The starting design was a 69-residue minibinder modelled against a MerR family transcriptional regulator from Faecousia, possibly just one domain of it.

Target: MSERITLAQLAAISMLTERTLRSYLKRGLLAGEKTPGGWRFTAEQTAAFLALPQVCSASNARRNAVAEDFIQRRMDTTGQLCAVLDLPVAAAELCRTVAALAAEHGVTMAFSGDAALSRVTLRGPAQDVLAALQALSVYFPGKSCRISG

Starting binder: MRLLRERFTDFDSLLEAALDLALYFAEQAGASVRVFMAFRDPDDDDSFTRGRLHIDAADRTIRLFEIRR

Structure prediction before any mutation:
Amino acid sequence: MSERITLAQLAAISMLTERTLRSYLKRGLLAGEKTPGGWRFTAEQTAAFLALPQVCSASNARRNAVAEDFIQRRMDTTGQLCAVLDLPVAAAELCRTVAALAAEHGVTMAFSGDAALSRVTLRGPAQDVLAALQALSVYFPGKSCRISG
Amino acid sequence: MRLLRERFTDFDSLLEAALDLALYFAEQAGASVRVFMAFRDPDDDDSFTRGRLHIDAADRTIRLFEIRR
């Protein structure tokens, strides 16, 4: 059984509140397992939830604002970096990694995707964003790793 | 990847690190990468350098927009 994400982690990557997520759970639009430690979600459950049209509609403005606030200078951008990656990787395969990296590196994150594509947005102090991107690159090994010498 | 070992003290160093990493993702993950950055000009308290870097893995184009001011 693979590691699952928590309700707090799902709130972070969906940019919805835990209260909103609990409403989706009650309505049956979000599937998960309630454990003694709280709600847990598999990668498949997370990806299916993030792909729902109503979830995309509710979250799109917040997700878009992560980059737009930077681009339009609605925030102090000094020493900051904002990166947007469109990766041809299913959201279900990447969501745990992105949630963990955002928490570990203390950067602002937006995440969306479907079965074919993931969009990852990272924003924060330049060194922290670059460190998070470096850590993410481990999941895409370079030329030196494809044929062991 | 040498990005984590470097200290970024000016815009040129930041741009080089961002470019290296964006190219890595474009080549190794097939990614389309956009990077936006701003850095205060140490010689002018009222201005800062901005850069926008866009690398598209599909056509391998690199576009830089408004690097300064």
């Amino acid at each position: 059984m693979s590691e699952r994400i928590t309700l707090a982690q799902l709130a972070a990557i969906s940019m919805l509140t835990e209260r909103t997520l609990r409403s989706y759970l009650k309505r049956g639009l979000l599937a998960g397992e309630k454990t003694p430690g709280g709600w847990r979600f598999t990668a498949e459950q997370t990806a299916a939830f993030l792909a729902l049209p109503q979830v995309c509609s509710a979250s799109n403005a917040r997700r878009n604002a992560v980059a737009e606030d930077f681009i339009q200078r609605r925030m102090d951008t000094t020493g900051q970096l904002c990166a947007v990656l469109d990766l041809p990787v299913a959201a279900a395969e990447l969501c745990r990694t992105v949630a963990a990296l955002a928490a570990e590196h203390g950067v602002t994150m937006a995440f969306s995707g479907d079965a074919a594509l993931s969009r990852v947005t990272l924003r924060g102090p330049a060194q922290d964003v670059l460190a998070a991107l470096q850590a993410l690159s481990v999941y895409f090994p370079g030329k030196s790793c494809r044929i062991s010498g | 990847m040498r990005l984590l070992r470097e200290r970024f003290t000016d815009f040129d160093s930041l741009l080089e690190a961002a470019l290296d990493l964006a190219l890595y993702f474009a080549e190794q993950a097939g990614a389309s990468v956009r990077v936006f950055m701003a850095f205060r000009d140490p010689d002018d308290d009222d201005s800062f350098t901005r850069g926008r870097l866009h690398i598209d893995a599909a056509d391998r184009t690199i576009r830089l927009f408004e690097i300064r001011r």

The binder's first strand paired with the target backbone between Gly79 and Asp86, while its first helix lay against the target helix running from Ala126 to Ser137. Below, residues numbered 70 or higher are the target's, and the rest are the binder's. All structures and outcomes here were computed, not measured. Each round was compared with the best design so far, the reference.

Round one was Ala29Thr + Val33Ile. Ala29, in the helix, touched target Phe140, and Val33, in the strand, touched Leu85. On this prediction, the pair would make binding much weaker. No reliable pose emerged. Both swaps add bulk, so crowding is a plausible cause.

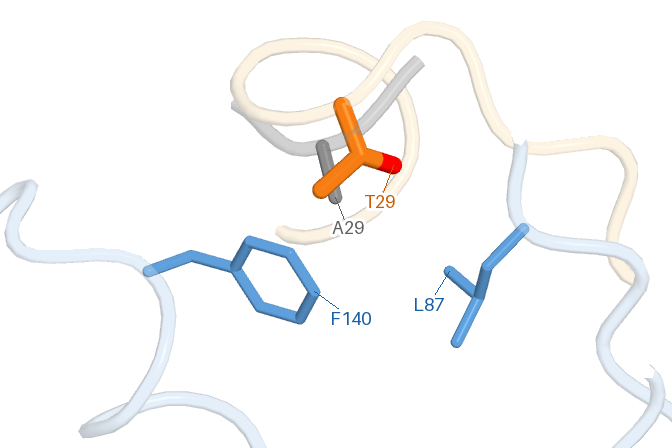
Ala29Thr near target Leu87 and Phe140, with the old side chain gray, the new one orange and target residues blue. Only one of the repeated predictions is pictured each time, with dashes for its possible hydrogen bonds; the description keeps to bonds found in a majority of the models.

Next came Leu4His + Leu21Tyr. Leu4, in a loop, grazed target Ala131 and Gln134, while helical Leu21 rested on Leu130, Leu133 and Gln134. Predicted binding was worse than the reference's. His4 made no lasting contact, and although Tyr21 kept those partners, Tyr24 lost its hydrogen bonds to the target backbone. The larger ring may have shifted the helix.

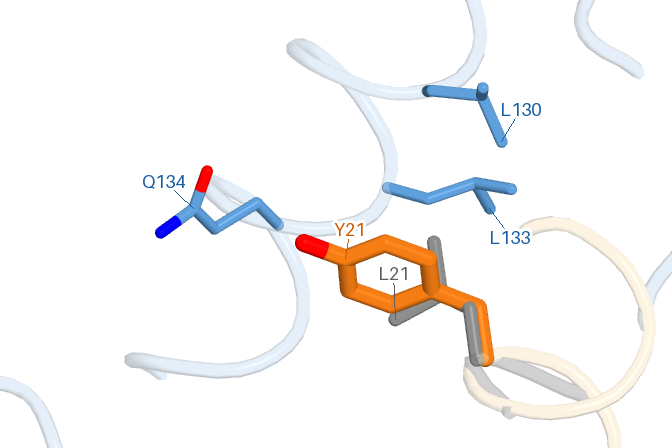
Leu21Tyr with target Leu130, Leu133 and Gln134.

Round three tried Tyr24Val + Ser32Tyr. Tyr24 lay against target Ser137 and hydrogen-bonded to the backbone of Phe140 and Gly142, and Ser32 paired with Asp86 through its backbone. Carrying these, the binder was expected to attach less firmly. Tyr32 kept the pairing, but Val24 only brushed Ser137. Losing tyrosine's reach and hydroxyl is the likelier cause.

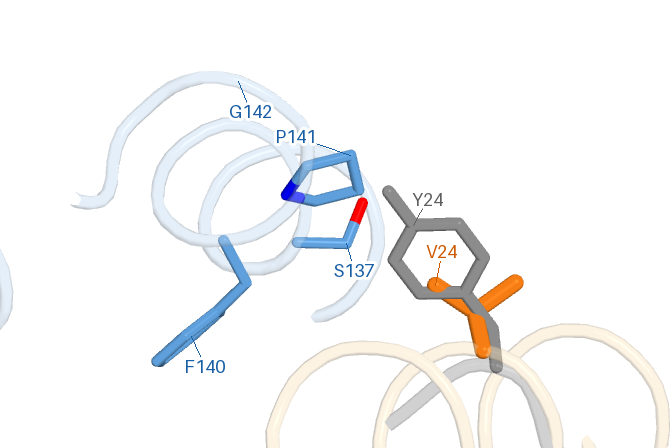
Tyr24Val with target Ser137, Phe140, Pro141 and Gly142.

Round four put Leu14Gln + Ala18Pro into the helix, where Leu14 contacted target Ala126 and Leu130, and Ala18 skimmed Leu81 and Leu130. The prediction was far weaker binding, with no dependable pose. Proline tends to break helices and glutamine suits a hydrophobic patch poorly, so either could be responsible.

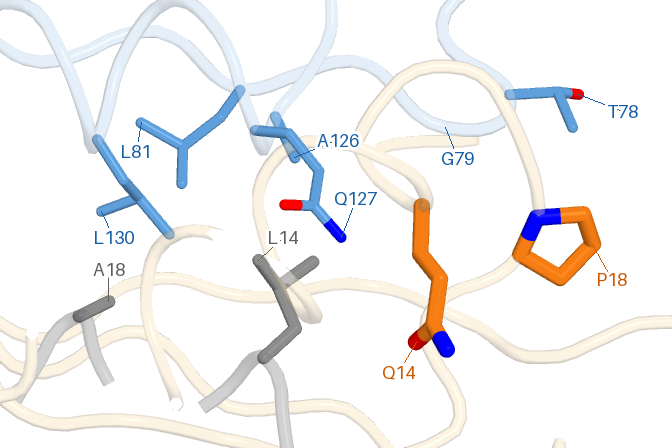
Leu14Gln + Ala18Pro laid onto the earlier pose, near target Leu81, Ala126 and Leu130.

Round five was Leu4Tyr + Leu21Met, again replacing the leucine that grazed target Ala131 and Gln134 and the one on Leu130, Leu133 and Gln134. Modelled binding was better than the reference's, and both swaps were carried forward. Tyr4 settled against Gln127, Leu130 and Ala131, while Met21 kept leucine's partners and added Ile147. The ring probably covered more of the target helix, and flexible methionine may have fitted more easily than tyrosine at 21, though neither swap was tested alone.

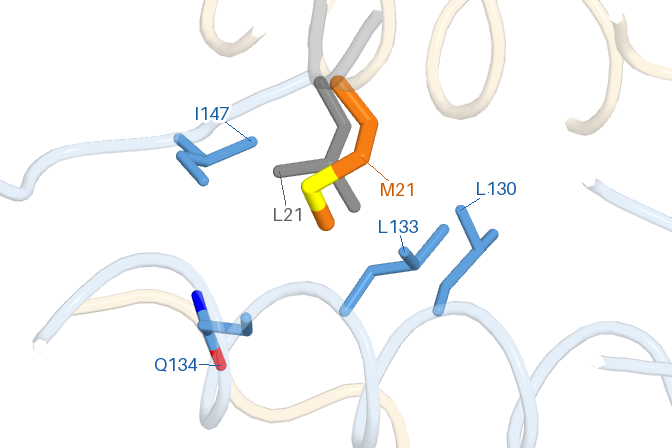
Leu21Met with target Leu130, Leu133, Gln134 and Ile147.

Round six brought Phe25Met + Arg34Gln. Helical Phe25 sat among target Leu85, Leu133, Leu136, Ser137 and Phe140. Arg34 lay on Val84, paired with its backbone, and was near the like-charged Arg119. The binder was predicted to hold less firmly. Met25 lost Leu133 and Leu136, and Gln34 kept only the backbone bond. Lost packing apparently outweighed any relief from repulsion.

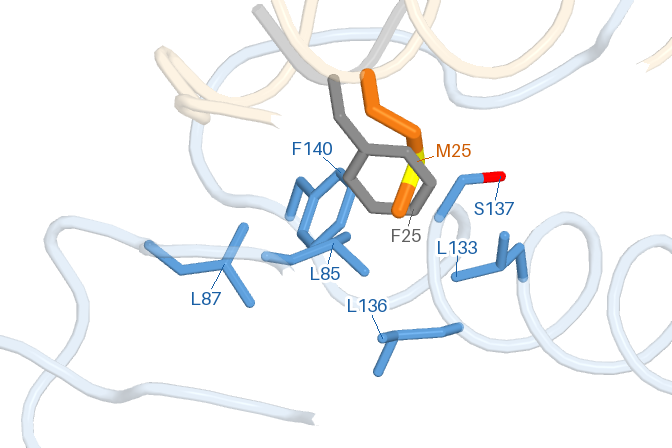
Phe25Met among target Leu85, Leu133, Leu136, Ser137 and Phe140.

Round seven tested Arg5Ile + Arg50Asp. Arg5 had no regular partner, while Arg50, in the second strand, hydrogen-bonded to the backbone of target Ile71 and leaned on Arg73. The swaps were computed to weaken binding. Neither new residue engaged the target. An acid near Arg73 sounds attractive, but aspartate was probably too short to replace arginine's contacts.

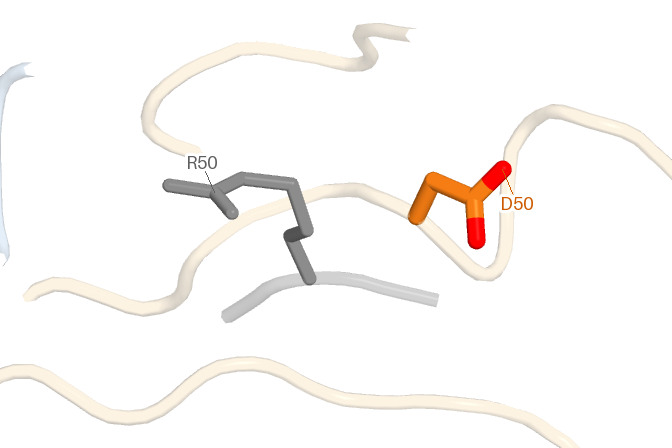
Arg50Asp, with the old binder laid onto the new pose and no target residue close enough to draw.

In round eight, Phe25Gln + Ala29Glu replaced the ring lying between target Leu85, Leu133 and Phe140, and the alanine beside Phe140. Predicted binding fell far below the reference's. The model found no trustworthy pose, plausibly because burying an amide and a charge among hydrophobic side chains is costly.

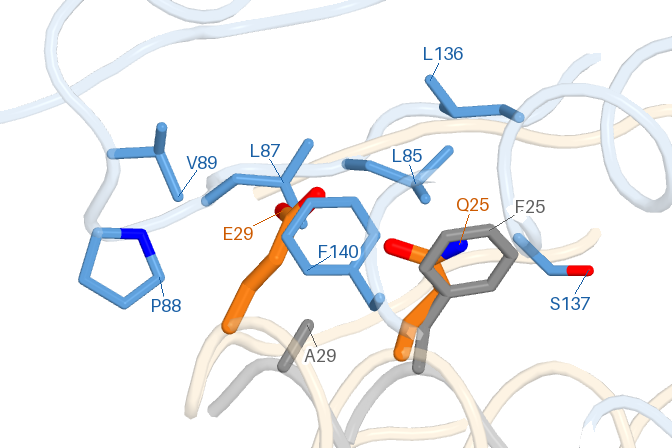
Phe25Gln + Ala29Glu laid onto the earlier pose, near target Leu85, Leu136 and Phe140.

Round nine changed the first strand with Phe36Leu + Ala38Met. Phe36 contacted target Phe70, Ile71 and Cys82, while Ala38 touched Thr77 and paired with the backbone of Gly79 and Gln80. The binder was expected to attach much less firmly, and it could not be placed with confidence. Leucine offers less surface than a ring, and methionine may have crowded the strand pairing.

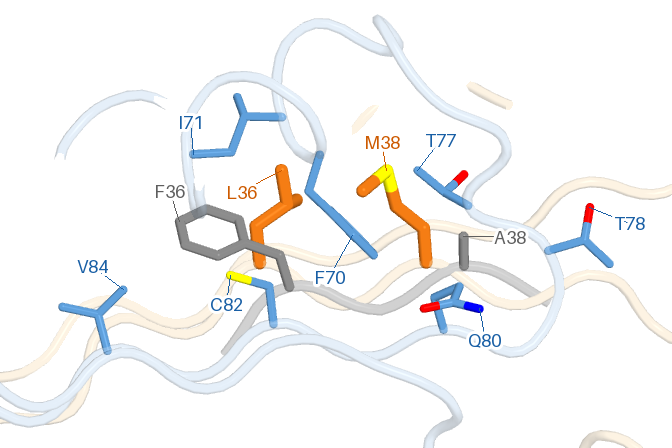
Phe36Leu + Ala38Met laid onto the earlier pose, near target Phe70, Ile71, Thr77 and Gln80.

Round ten tried Phe36Trp + Ala38Gly, replacing the same ring on target Phe70 and Ile71 and the same alanine by Thr77. On this prediction, binding would be stronger, and the variant became the reference. Trp36 kept Phe70 and Ile71 and traded side-chain contact with Cys82 for Val84. Both positions kept their backbone bonds, and Arg40 gained a hydrogen bond to Thr78. The broader ring may have covered the patch better while glycine let the strands sit close, but the credit cannot be split.

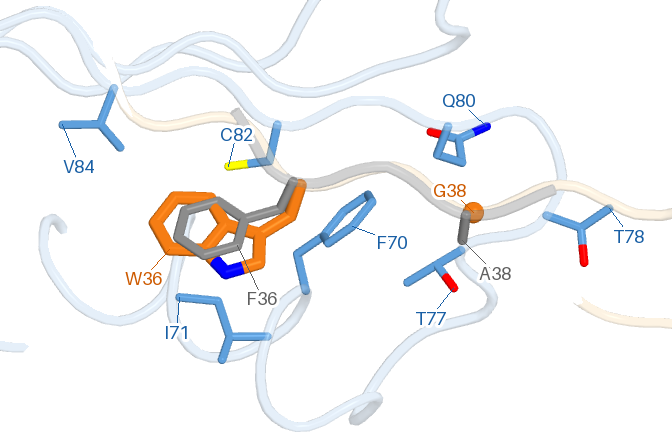
Phe36Trp + Ala38Gly with target Phe70, Ile71, Thr77, Cys82 and Val84.

Round eleven was Tyr4Phe + Arg34Leu. Tyr4 now rested on target Leu130, and Arg34 still lay across Val84. Modelled binding was much worse than the reference's. Phe4 kept Leu130, but Leu34 retained only its backbone bond, and Arg40 and Phe48 lost touch with Thr78. As with glutamine, a shorter residue at 34 gave up the Val84 packing, though that hardly explains so large a drop.

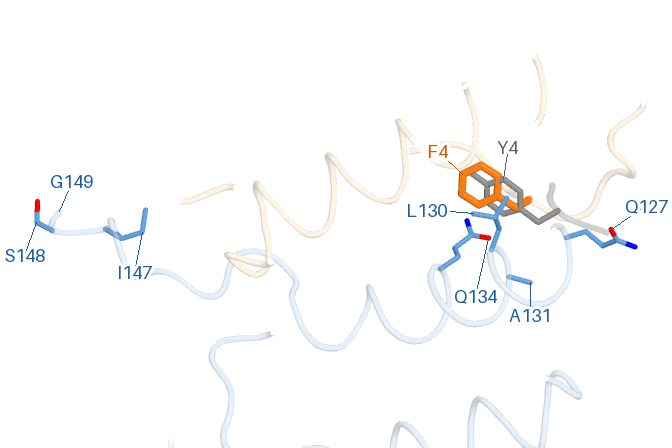
Tyr4Phe near target Gln127, Leu130, Ala131 and Gln134.

Round twelve made two loop swaps, Arg40His + Phe48Glu. Arg40 hydrogen-bonded to target Thr78, and Phe48 covered Arg73, Thr77 and Thr78. The predicted hold was far looser. His40 touched Thr78 without the hydrogen bond, and Glu48 had no stable partner. Once more an acid near Arg73 seemed a poor substitute for packing.

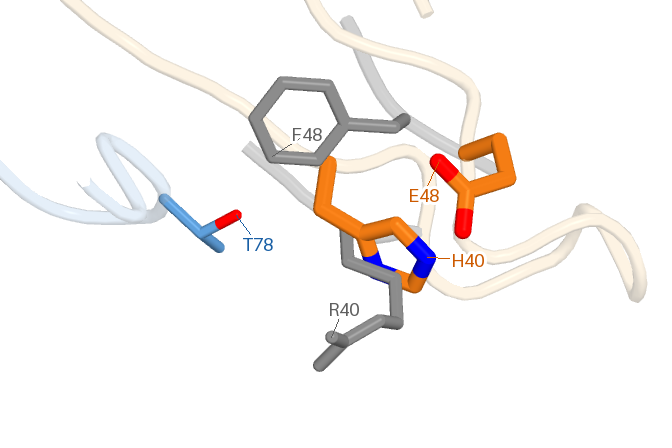
Arg40His + Phe48Glu near target Thr78, with the old binder laid onto the new pose.

Round thirteen tried Leu14Ile + Val33Ser. Leu14 by then only brushed target Leu81 and Ala126, while Val33 sat against Leu85. The pair was predicted to weaken binding greatly. Ile14 touched Ala126 and Ser33 still met Leu85, but Met21 lost Leu130 and Arg34 its packing against Val84. Serine is more polar and a poorer strand former than valine, which may have loosened the fit.

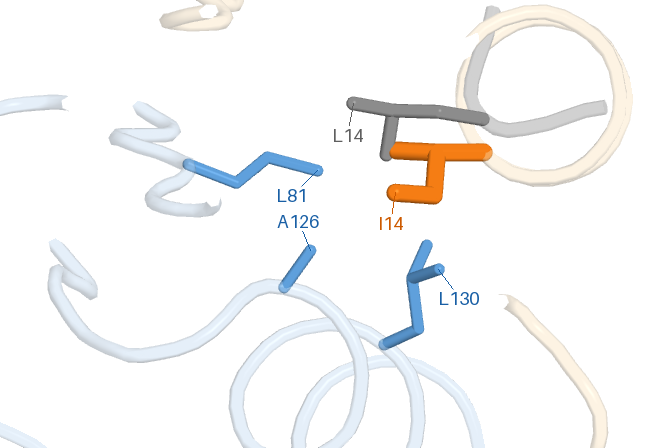
Leu14Ile with target Leu81, Ala126 and Leu130.

Round fourteen paired Arg5Leu + Ala29Asn. Arg5 skimmed target Gln127, and Ala29 was tucked against Phe140. Computed binding was far poorer than the reference's. Leu5 stayed peripheral, whereas Asn29 left Phe140 and merely grazed Pro88, and Ala31 lost Leu87. This again suggested little room at 29.

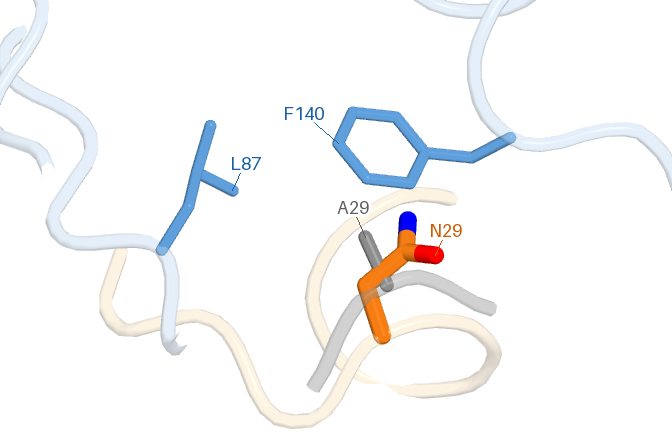
Ala29Asn with target Leu87 and Phe140.

In round fifteen, Arg5Tyr + Val33Met replaced the arginine at the edge of target Gln127 and the valine on Leu85. The binder was expected to grip much less firmly. Tyr5 reached Leu130 and Ala131, but Tyr4 lost Leu130, so one tyrosine seemingly displaced the other. Met33 still touched Leu85, and the contacts leave the size of the loss unexplained.

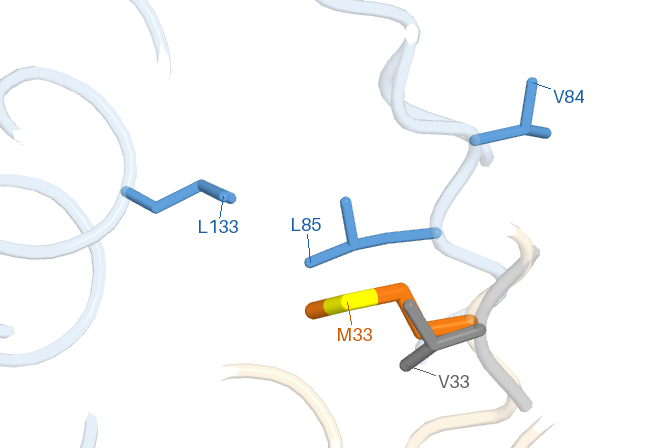
Val33Met with target Val84, Leu85 and Leu133.

Round sixteen was Ala29Pro + Phe39Leu. Ala29 contacted target Phe140, and Phe39, in the strand, lightly touched Gly79. The prediction was much weaker binding. Pro29 only brushed Pro88, Leu39 had no lasting contact, and the bond from Arg40 to Thr78 disappeared. Proline probably fitted the tight spot badly and may also have distorted the helix.

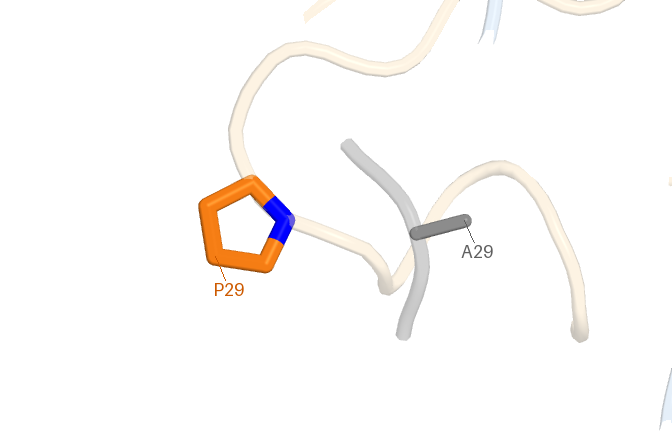
Ala29Pro, with the old binder laid onto the new pose and no target residue near enough to draw.

Round seventeen tested Leu3Gln + Arg50Phe. Leu3, in a loop, grazed target Gln134, while Arg50 bonded to the Ile71 backbone and lay against Arg73. Predicted binding was about on par with the reference's, which stayed in place. Gln3 made no regular contact, and Phe50 spread over Phe70, Ile71, Arg73 and Thr77. Wider packing and less repulsion may have offset the lost hydrogen bond.

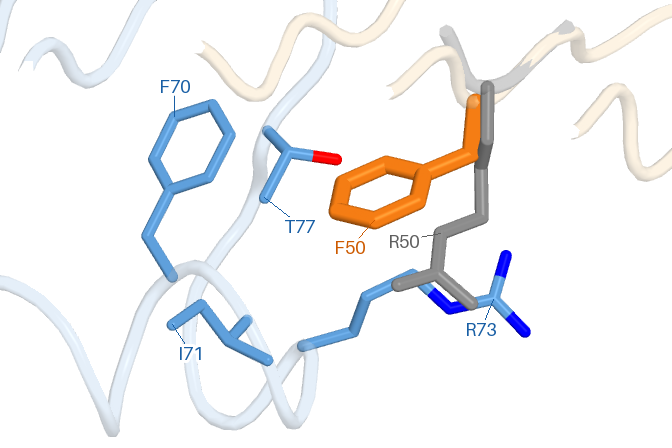
Arg50Phe with target Phe70, Ile71, Arg73 and Thr77.

Round eighteen was Gly30Lys + Gly38Met. Gly30, in the loop after the helix, lay lightly against target Asp86 and Pro88, and Gly38 paired with Gly79 and Gln80. The binder was predicted to attach far less firmly, with no credible pose. Methionine at 38 had now accompanied that result twice, suggesting crowding, though the turn may also have needed its glycine.

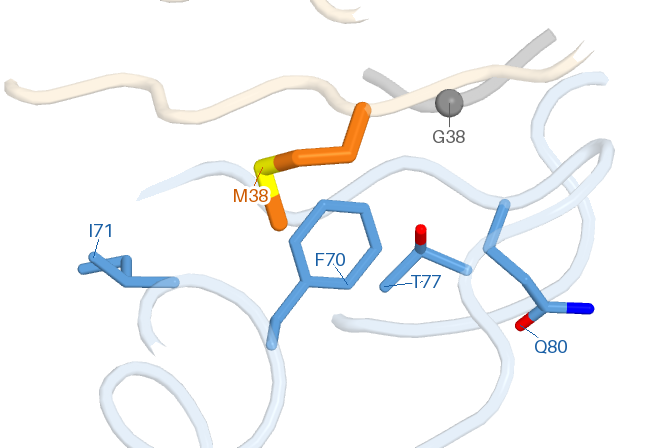
Gly38Met laid onto the earlier pose, near target Phe70, Ile71, Thr77 and Gln80.

The best design overall came from round ten and carried Leu4Tyr + Leu21Met + Phe36Trp + Ala38Gly. Its predicted binding was far better than the starting design's, and its interface was modelled with confidence.

Final binder: MRLYRERFTDFDSLLEAALDMALYFAEQAGASVRVWMGFRDPDDDDSFTRGRLHIDAADRTIRLFEIRR

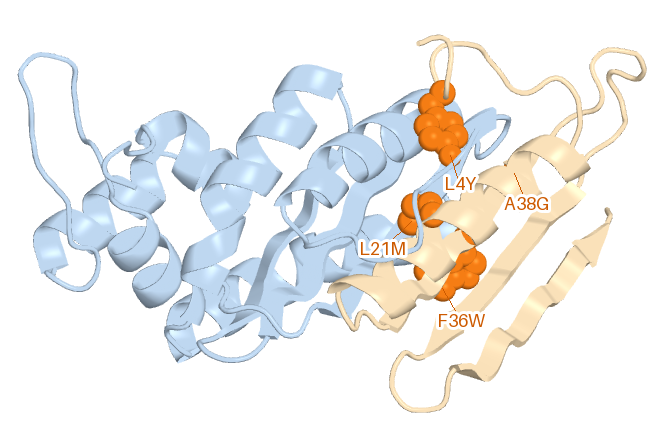
The final complex, with the target pale blue, the binder pale orange and side chains that differ from the start as orange spheres.

For this target, the predictions favor a binder strand, positions 32 to 38, paired with the target backbone from Gly79 to Asp86. Along it, they favor valine at 33 against Leu85, the long arginine at 34 over Val84, a large aromatic at 36 on Phe70 and Ile71, and a very small residue at 38. Nearby, Arg40 and Phe48 engage the loop around target Thr78, and position 50 appears to accept arginine or phenylalanine.

On the helical side, they favor phenylalanine at 25 among target Leu85, Leu133, Leu136 and Phe140, alanine at 29, and tyrosine at 24 by Ser137. Tyr4, Phe8 and Met21 together cover target Leu130.

They argue against bulk at 29 or 38, proline in the helix, polar residues facing the hydrophobic patches, and giving up packing just to improve the charges near target Arg73 or Arg119. Since every swap came with a partner, these preferences for individual positions remain inferences.